The target is a Streptomyces response regulator transcription factor.

Target sequence: MIGNDECDWAEGPVRRIRHLTEREFEVFILLGRGMSNQAISRLLLVTERTVKAHVTRVLAKLQLESRLQAGLVAQSYTRTAAPN

Starting antibody Fv, numbered sequentially along its heavy (H:) and light (L:) chains: VH: EVKLHQSGAELVNPGASVKISCKAPGYFLTFFYFEWVKQRPGHGLEWIGEIYASSGTINYNEKFKDKATFTADTSSNTAYMQLSSLTSDDSAVYYCAKPPYDYWGQGTTVTVSS VL: DIELTQSPSSMYASLGERVTITCKASQDISKWLNWFQQKPGKSPKTLIYHAYLLADGVPSRFSGSGSGQDYSLIISSLEFEDMGIYYCLQGYKLPQTFGGGTKLELK

This is the structural model for those sequences.
């Protein structure tokens, strides 16, 4: 009866995804695919500086410390959201 | 570019119902809540509620729970709000939007005749 | 419900003037406050997300600040195109609530 399913670090950020703009959400999803800022900038037709700004805003809004954490949250989110 | 397309203006009799549509890109219904907002002259903006089509989650503002009904049709990429038992107080512009309000619909004017 | 009180309800200002509009929440909303501009006959347009994040395409003369219960929208140098009604919105708790609006008119 030990509650070791209480790791909520990913659940908290997922509840905050609603605060992402469409562009921030697109960047967030692509972070979950392990894409570099350069790759994201080419795919979305924006500058790398713009991608960096979106990553910073994603981290602030989801209250995350790193790009790696955002990527892990994005992977967790896409598995549960059935993105098809 | 306009991402949220609402149905046209409505002129309706008291006691009737009206159904407002909000058509979006298909992935919007997959990933995002749809917000519904009322605007009357002199009353500012009021949040009616929201729907998340992917899970069927609906949150109504208690003030509107007996007035508004939300549905969504993923096959047509459209969210709907039905307003029932219309009175003059329901005459307003109604918006759909995506949180965090980076996109708004163009608005649908509903006029309840006397 | 969280009440948002905007001040002033209306104002006149001259071109080039610094304008400050305030929004006070009835409780701490942890910077989950957005600012909107609405022009006659148009949908609202978001200016600021999360108290301080400038939306894409919004001129840099707009800025937002605040924390806790007290928030401000600032226009550093008023332009003719800034005329309209300004609203705040809290997205911290349901139901979401809007401020009463601030009508900004050019002198």
């Amino acid at each position: 009866m030990i509650g070791n399913d209480e790791c909520d670090w990913a659940e908290g950020p997922v509840r905050r995804i609603r605060h992402l703009t469409e562009r921030e959400f697109e960047v967030f999803i692509l972070l979950g695919r392990g894409m570099s800022n350069q790759a994201i900038s080419r795919l979305l037709l924006v500058t790398e500086r713009t991608v960096k700004a979106h990553v910073t805003r994603v981290l602030a809004k989801l209250q995350l410390e790193s790009r790696l954490q955002a990527g892990l949250v994005a992977q967790s989110y896409t598995r549960t959201a059935a993105p098809n | 570019e306009v991402k949220l397309h609402q149905s046209g203006a409505e002129l309706v009799n008291p006691g009737a119902s009206v159904k407002i549509s909000c058509k979006a890109p298909g992935y919007f219904l997959t990933f995002f809540y749809f917000e519904w907002v009322k605007q009357r002259p002199g009353h500012g903006l009021e949040w009616i509620g929201e729907i998340y089509a992917s899970s069927g989650t609906i949150n109504y503002n208690e003030k509107f729970k007996d007035k508004a009904t939300f549905t969504a049709d993923t096959s047509s990429n459209t969210a709907y709000m039905q307003l029932s038992s219309l009175t003059s107080d329901d005459s307003a512009v109604y918006y759909c939007a995506k949180p965090p309000y980076d996109y708004w619909g163009q608005g649908t004017t509903v006029t309840v005749s006397s | 419900d969280i009440e948002l009180t905007q001040s002033p309800s209306s104002m006149y200002a001259s071109l080039g003037e610094r304008v400050t509009i305030t929004c006070k929440a009835s409780q701490d909303i942890s910077k989950w406050l957005n600012w909107f501009q609405q022009k006659p006959g148009k949908s609202p347009k978001t200016l600021i997300y999360h108290a301080y994040l400038l939306a894409d395409g919004v001129p840099s003369r707009f800025s937002g600040s605040g924390s806790g219960q007290d928030y401000s929208l600032i226009i550093s140098s008023l332009e003719f195109e800034d005329m309209g009604i300004y609203y705040c919105l809290q997205g911290y708790k349901l139901p979401q609530t809007f401020g009463g609006g601030t009508k900004l008119e050019l002198k």

All structures and binding effects here are computed predictions, not experimental measurements.

The first trial combines H:P99N, H:Y103F and L:L54F. In CDR-H3, H:Pro99 grazes target Arg18 and Leu20, and H:Tyr103 hydrogen-bonds to Glu22 (unprefixed residues are the target's). The backbone of L:Leu54, in CDR-L2, bonds to Arg57.

The modelled interaction gets weaker, so the starting antibody remains the working design. The pose changes, leaving H:Asn99 brushing Tyr77, L:Phe54 brushing Thr80 and Ala81, and H:Phe103 without a partner. Losing the tyrosine hydroxyl may loosen the hold on Glu22.

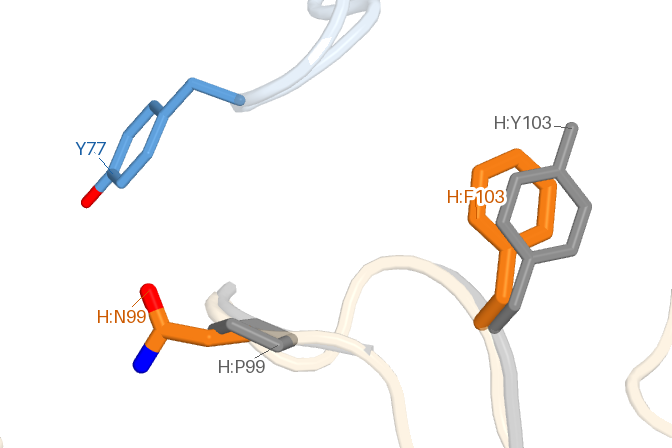
H:Y103F and H:P99N with Tyr77, the old binder overlaid on the new pose; old side chains are gray, new ones orange and target residues blue. Only one of the repeated predictions is pictured each time, with dashes for its possible hydrogen bonds; only those that persist from model to model count as bonds in the text.

Next come H:F31M, H:K98Y, H:Y103H and L:W32F. H:Phe31 in CDR-H1 rests against Phe25 and Tyr77. H:Lys98 in CDR-H3 bonds to the Leu20 backbone and, like H:Tyr103, contacts Glu22, while L:Trp32 in CDR-L1 covers Arg16, His19 and Lys61.

This set is predicted to be strongly deleterious. No reliable pose emerges, possibly because several anchoring side chains go at once.

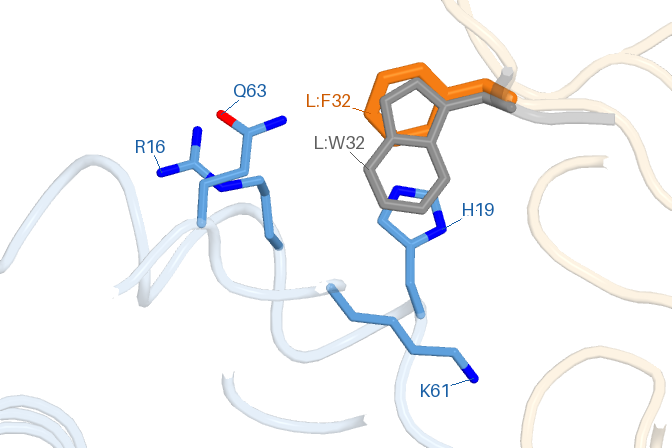
L:W32F overlaid on the earlier pose, with Arg16, His19 and Lys61.

The third trial makes H:S54G, H:P99S and L:G91A. H:Ser54 in CDR-H2 has no lasting contact, H:Pro99 skims Arg18 and Leu20, and L:Gly91 in CDR-L3 just reaches His19.

The substitutions are predicted to stabilize the complex greatly, and all enter the working design. H:Ser99 hydrogen-bonds to the Arg18 backbone and H:Tyr33 settles against that arginine, though H:Tyr27 loses its packing with Glu22. The other two substitutions add no contacts, so the small, polar serine is a plausible but unproven contributor.

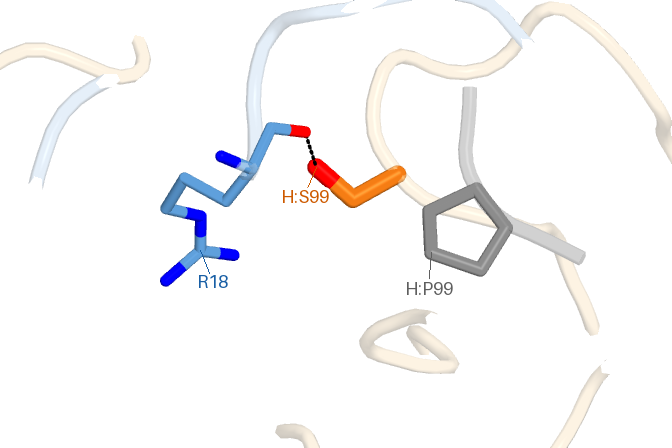
H:P99S with Arg18.

H:L29I, H:S99L and L:A51G follow. H:Ser99 holds the Arg18 backbone, whereas H:Leu29 in CDR-H1 and L:Ala51 in CDR-L2 lack steady partners.

The modelled interaction becomes much weaker, and the pose is uncertain. Leucine's side chain cannot hydrogen-bond and may be too bulky so near the target's backbone.

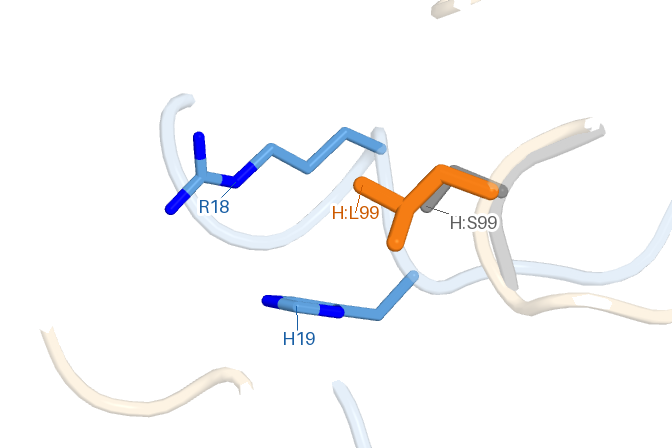
H:S99L with Arg18 and His19.

The fifth trial tests H:F32I, H:Y33R and H:Y52H. In CDR-H1, H:Phe32 lies against Phe25 and H:Tyr33 against Arg18; H:Tyr52 in CDR-H2 grazes Tyr77.

A large destabilization is predicted. H:Ile32 and H:His52 find no partners, and the hydrogen bonds from H:Lys98 and H:Tyr103 disappear, despite new contacts from H:Leu29 and H:Thr30. H:Arg33 sits beside Arg18, so charge repulsion probably compounds the lost aromatic packing.

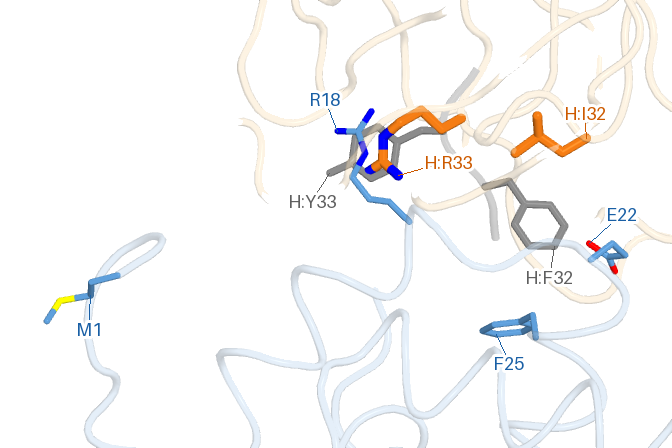
H:Y33R and H:F32I with Arg18, Glu22 and Phe25.

In the sixth trial, the substitutions are H:F32L, L:W32D and L:K93W. H:Phe32 contacts Phe25, L:Trp32 spans Arg16, His19 and Lys61, and L:Lys93 in CDR-L3 brushes Asn4.

Together they are predicted to be highly deleterious. L:Asp32 hydrogen-bonds to His19, but H:Leu32 and L:Trp93 are disengaged, H:Phe28 leaves Glu22, and H:Lys98 loses its bond to Leu20. One polar contact seems a poor exchange for two broad aromatic surfaces.

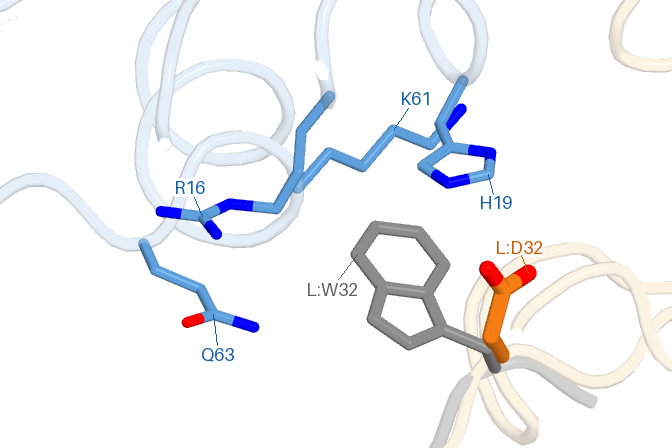
L:W32D with Arg16, His19 and Lys61.

The seventh trial introduces H:F31L, H:D102N and L:D56A. H:Phe31 touches Phe25, H:Asp102 in CDR-H3 lies against Thr21 and bonds to the Glu22 backbone, and L:Asp56 in CDR-L2 skims His54.

Predicted binding weakens sharply, with no dependable pose to inspect. One possibility is that neutral asparagine accepts the backbone hydrogen bond less well than aspartate.

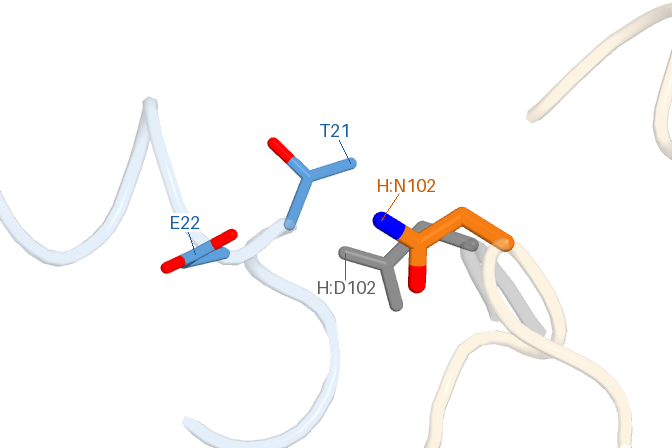
H:D102N overlaid on the earlier pose, with Thr21 and Glu22.

Then come H:S55L, L:L53M and L:Q96F. H:Ser55 in CDR-H2 has no regular partner, L:Leu53 in CDR-L2 leans on Arg57 and Lys61, and L:Gln96 in CDR-L3 only just meets Arg18.

The modelled interaction gets stronger, and this variant becomes the working design. L:Phe96 now packs against Arg18, L:Met53 keeps both of leucine's contacts, and H:Leu55 adds none. An aromatic ring suits arginine's flat, positive group, which may explain the shared gain.

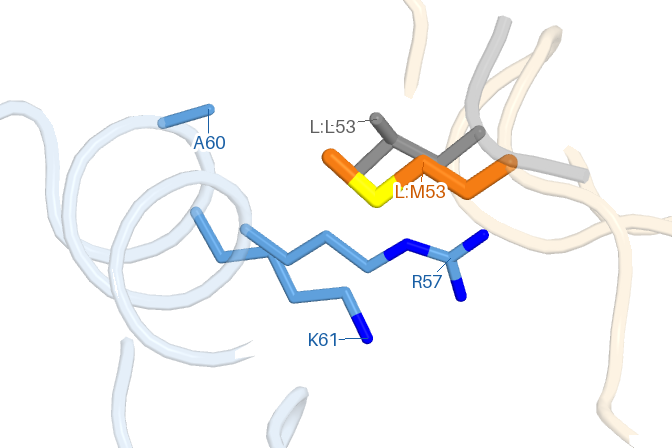
L:L53M with Arg57, Ala60 and Lys61.

The ninth trial applies H:Y52F, L:M53R and L:L54Y. H:Tyr52 by now hydrogen-bonds to Tyr77, L:Met53 contacts Arg57 and Lys61, and the L:Leu54 backbone bonds to Arg57.

The combination is predicted to destabilize the complex severely. H:Phe52 still touches Tyr77, but both hydrogen bonds vanish, and gains at H:Phe31 and H:Leu55 do not compensate. L:Arg53 puts a positive charge beside Arg57, which likely unsettles CDR-L2.

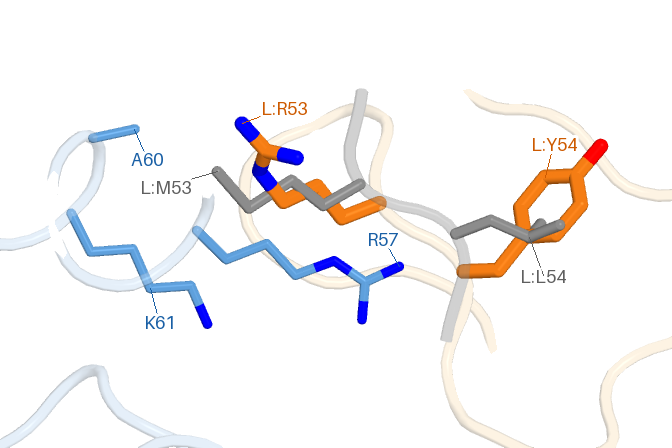
L:M53R and L:L54Y with Arg57, Ala60 and Lys61.

H:D102F, L:Y49L and L:A91L make up the tenth trial. H:Asp102 and the framework residue L:Tyr49 both meet Thr21, the aspartate also bonds to the Glu22 backbone, and L:Ala91 grazes His19.

The predicted effect is strongly deleterious, and the antibody cannot be placed with confidence. Phenylalanine cannot replace aspartate's hydrogen bond, and the altered shapes may fit poorly around Thr21.

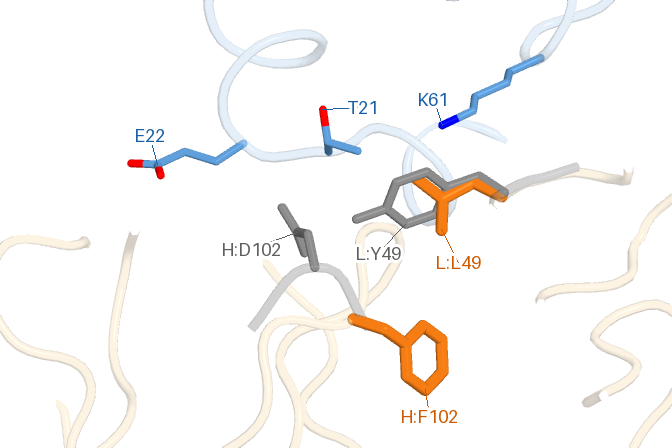
H:D102F and L:Y49L overlaid on the earlier pose, with Thr21, Glu22 and Lys61.

The eleventh trial joins H:Y33R with H:K98A and L:L54V. H:Tyr33 rests on Arg18, H:Lys98 engages Leu20 and Glu22, and L:Leu54 makes its backbone bond to Arg57.

The modelled interaction is far weaker. In a different pose, H:Ala98 and L:Val54 lose contact, while H:Arg33 bonds to Tyr77 near the like-charged Arg79. As in the fifth trial, arginine here appears ill suited to its positive surroundings, although losing the lysine may matter as much.

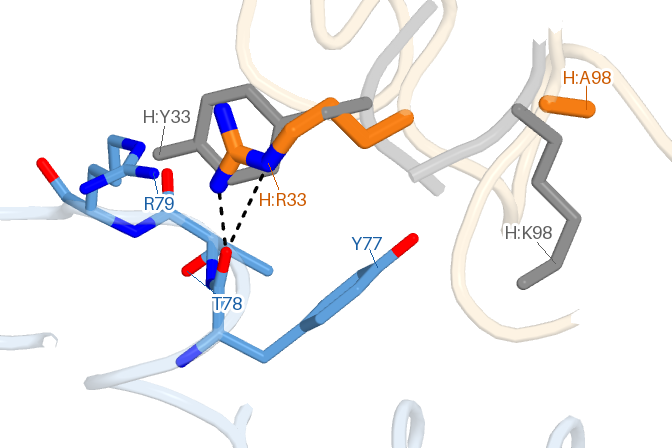
H:Y33R and H:K98A with Tyr77, Thr78 and Arg79, the old binder overlaid on the new pose.

The twelfth trial brings H:F31Y, H:Y52H, H:A53P and H:P100G. H:Phe31 touches Phe25, Tyr77 and Ala82, H:Tyr52 bonds to Tyr77, and neighbouring H:Ala53 has no partner. H:Pro100 in CDR-H3 lies across His19, Leu20 and Thr21.

This set is predicted to be beneficial and joins the working design. H:Tyr31 adds packing with Ala81 and bonds through its backbone to Tyr77, H:His52 keeps the Tyr77 bond, and H:Pro53 stays uninvolved. H:Gly100 forms a backbone-to-backbone bond with Arg18 as H:Ser99 loses its own, and H:Tyr27, H:Thr30 and H:Leu55 gain packing. Broader coverage may help, as may glycine's flexibility and free backbone NH, but no substitution is tested alone.

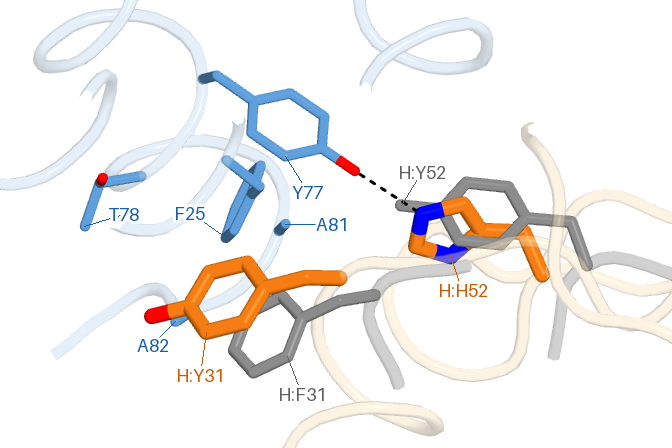
H:F31Y and H:Y52H with Phe25, Tyr77, Ala81 and Ala82.

Next are H:F28N, H:L55D, H:K98R and H:S99N. H:Phe28 in CDR-H1 contacts Glu22, H:Leu55 covers Thr80 and Ala81, H:Lys98 holds Leu20 and Glu22, and H:Ser99 sits against Arg18.

The complex is predicted to be much less stable, and no trustworthy pose shows why. Two hydrophobic contacts turn polar, and the larger CDR-H3 side chains may crowd the target.

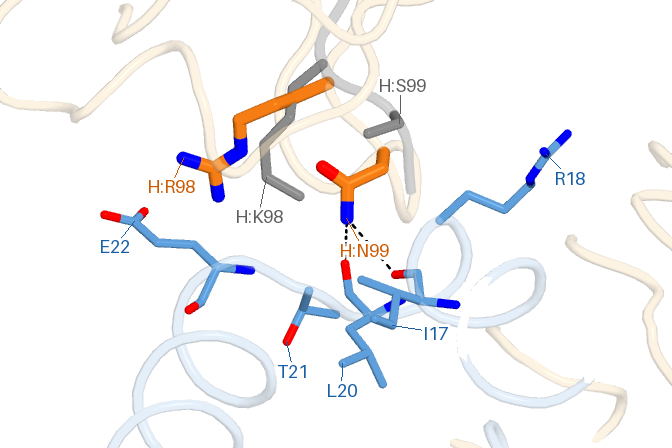
H:S99N and H:K98R with Arg18, Leu20 and Glu22.

The fourteenth trial combines H:T30R, H:Y31R, H:F34I and L:F96Y. In CDR-H1, H:Thr30 touches Ala82, H:Tyr31 spans Phe25, Tyr77, Ala81 and Ala82, and H:Phe34 has no target partner. L:Phe96 lies against Arg18.

The modelled interaction weakens. H:Arg30 reaches Asn84, H:Ile34 remains uninvolved, and L:Tyr96 adds a bond to Arg18. However, H:Arg31 keeps only Phe25, H:His52 loses its bond and H:Leu55 its packing, so a looser grip from Tyr77 to Ala82 is the likely cost.

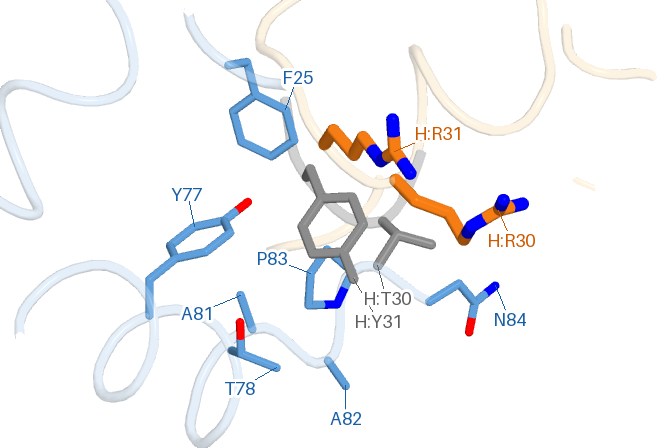
H:Y31R and H:T30R with Phe25, Tyr77, Ala82 and Asn84.

The fifteenth trial makes H:L55R, H:Y103A and L:F96I. H:Leu55 contacts Thr80 and Ala81, H:Tyr103 bonds to and rests against Glu22, and L:Phe96 meets Arg18.

These substitutions are predicted to be deleterious. H:Arg55 lies along Tyr77 and Ala81 and H:Ser99 regains its bond, but H:Ala103 loses Glu22 and L:Ile96 scarcely reaches Arg18. Removing both rings probably hurts, as may H:Asp102 now approaching the negative charge of Glu22.

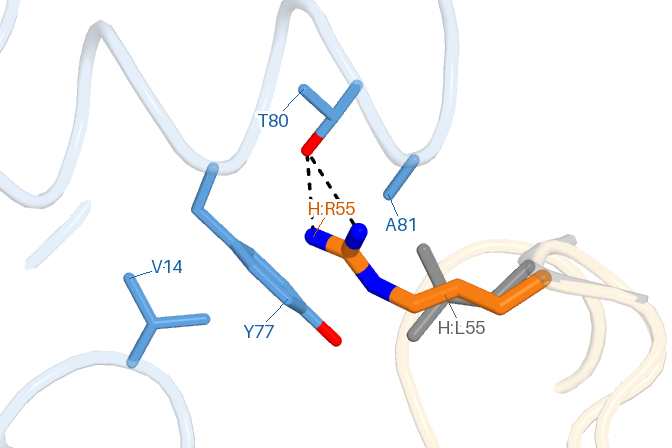
H:L55R with Tyr77, Thr80 and Ala81.

The best design is that of the twelfth trial, with a confidently modelled interface and much stronger predicted binding than the start. It carries H:F31Y, H:Y52H, H:A53P, H:S54G, H:S55L, H:P99S, H:P100G, L:L53M, L:G91A and L:Q96F.

Final sequence: VH: EVKLHQSGAELVNPGASVKISCKAPGYFLTYFYFEWVKQRPGHGLEWIGEIHPGLGTINYNEKFKDKATFTADTSSNTAYMQLSSLTSDDSAVYYCAKSGYDYWGQGTTVTVSS VL: DIELTQSPSSMYASLGERVTITCKASQDISKWLNWFQQKPGKSPKTLIYHAYMLADGVPSRFSGSGSGQDYSLIISSLEFEDMGIYYCLQAYKLPFTFGGGTKLELK

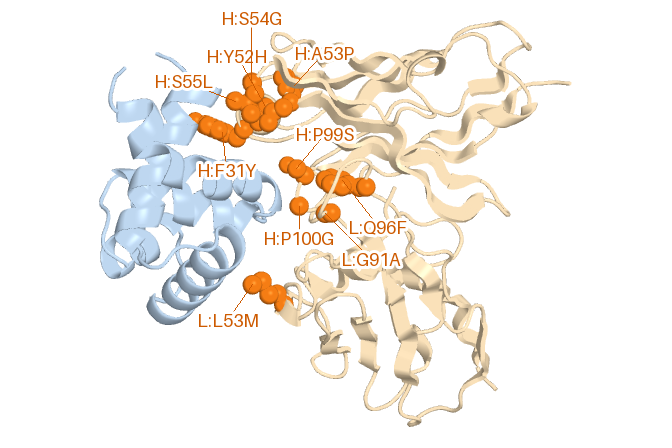
The final complex, with the target pale blue, the binder pale orange and side chains that differ from the start as orange spheres.

Because substitutions always come in groups, the preferences at each position are inferences. The predictions favor surrounding Arg18 with acids (salt bridges from H:Glu35 and H:Glu50) and aromatic rings (H:Tyr33 and L:Phe96), with small H:Ser99 and H:Gly100 close by. At Thr21 and Glu22, they favor keeping the H:Lys3 salt bridge, the polar groups of H:Tyr27, H:Lys98, H:Asp102 and H:Tyr103, and the rings of H:Phe28 and L:Tyr49.

For Phe25 and the stretch from Tyr77 to Ala82, they favor aromatic H:Tyr31 and H:Phe32, hydrogen-bonding H:His52 and hydrophobic H:Leu55. Near Arg57 and Lys61, they favor the uncharged bulk of L:Trp32 and L:Met53 and the backbone bond from L:Leu54. They disfavor placing arginine beside the target's arginines, enlarging H:Ser99, and stripping aromatic rings from the interface.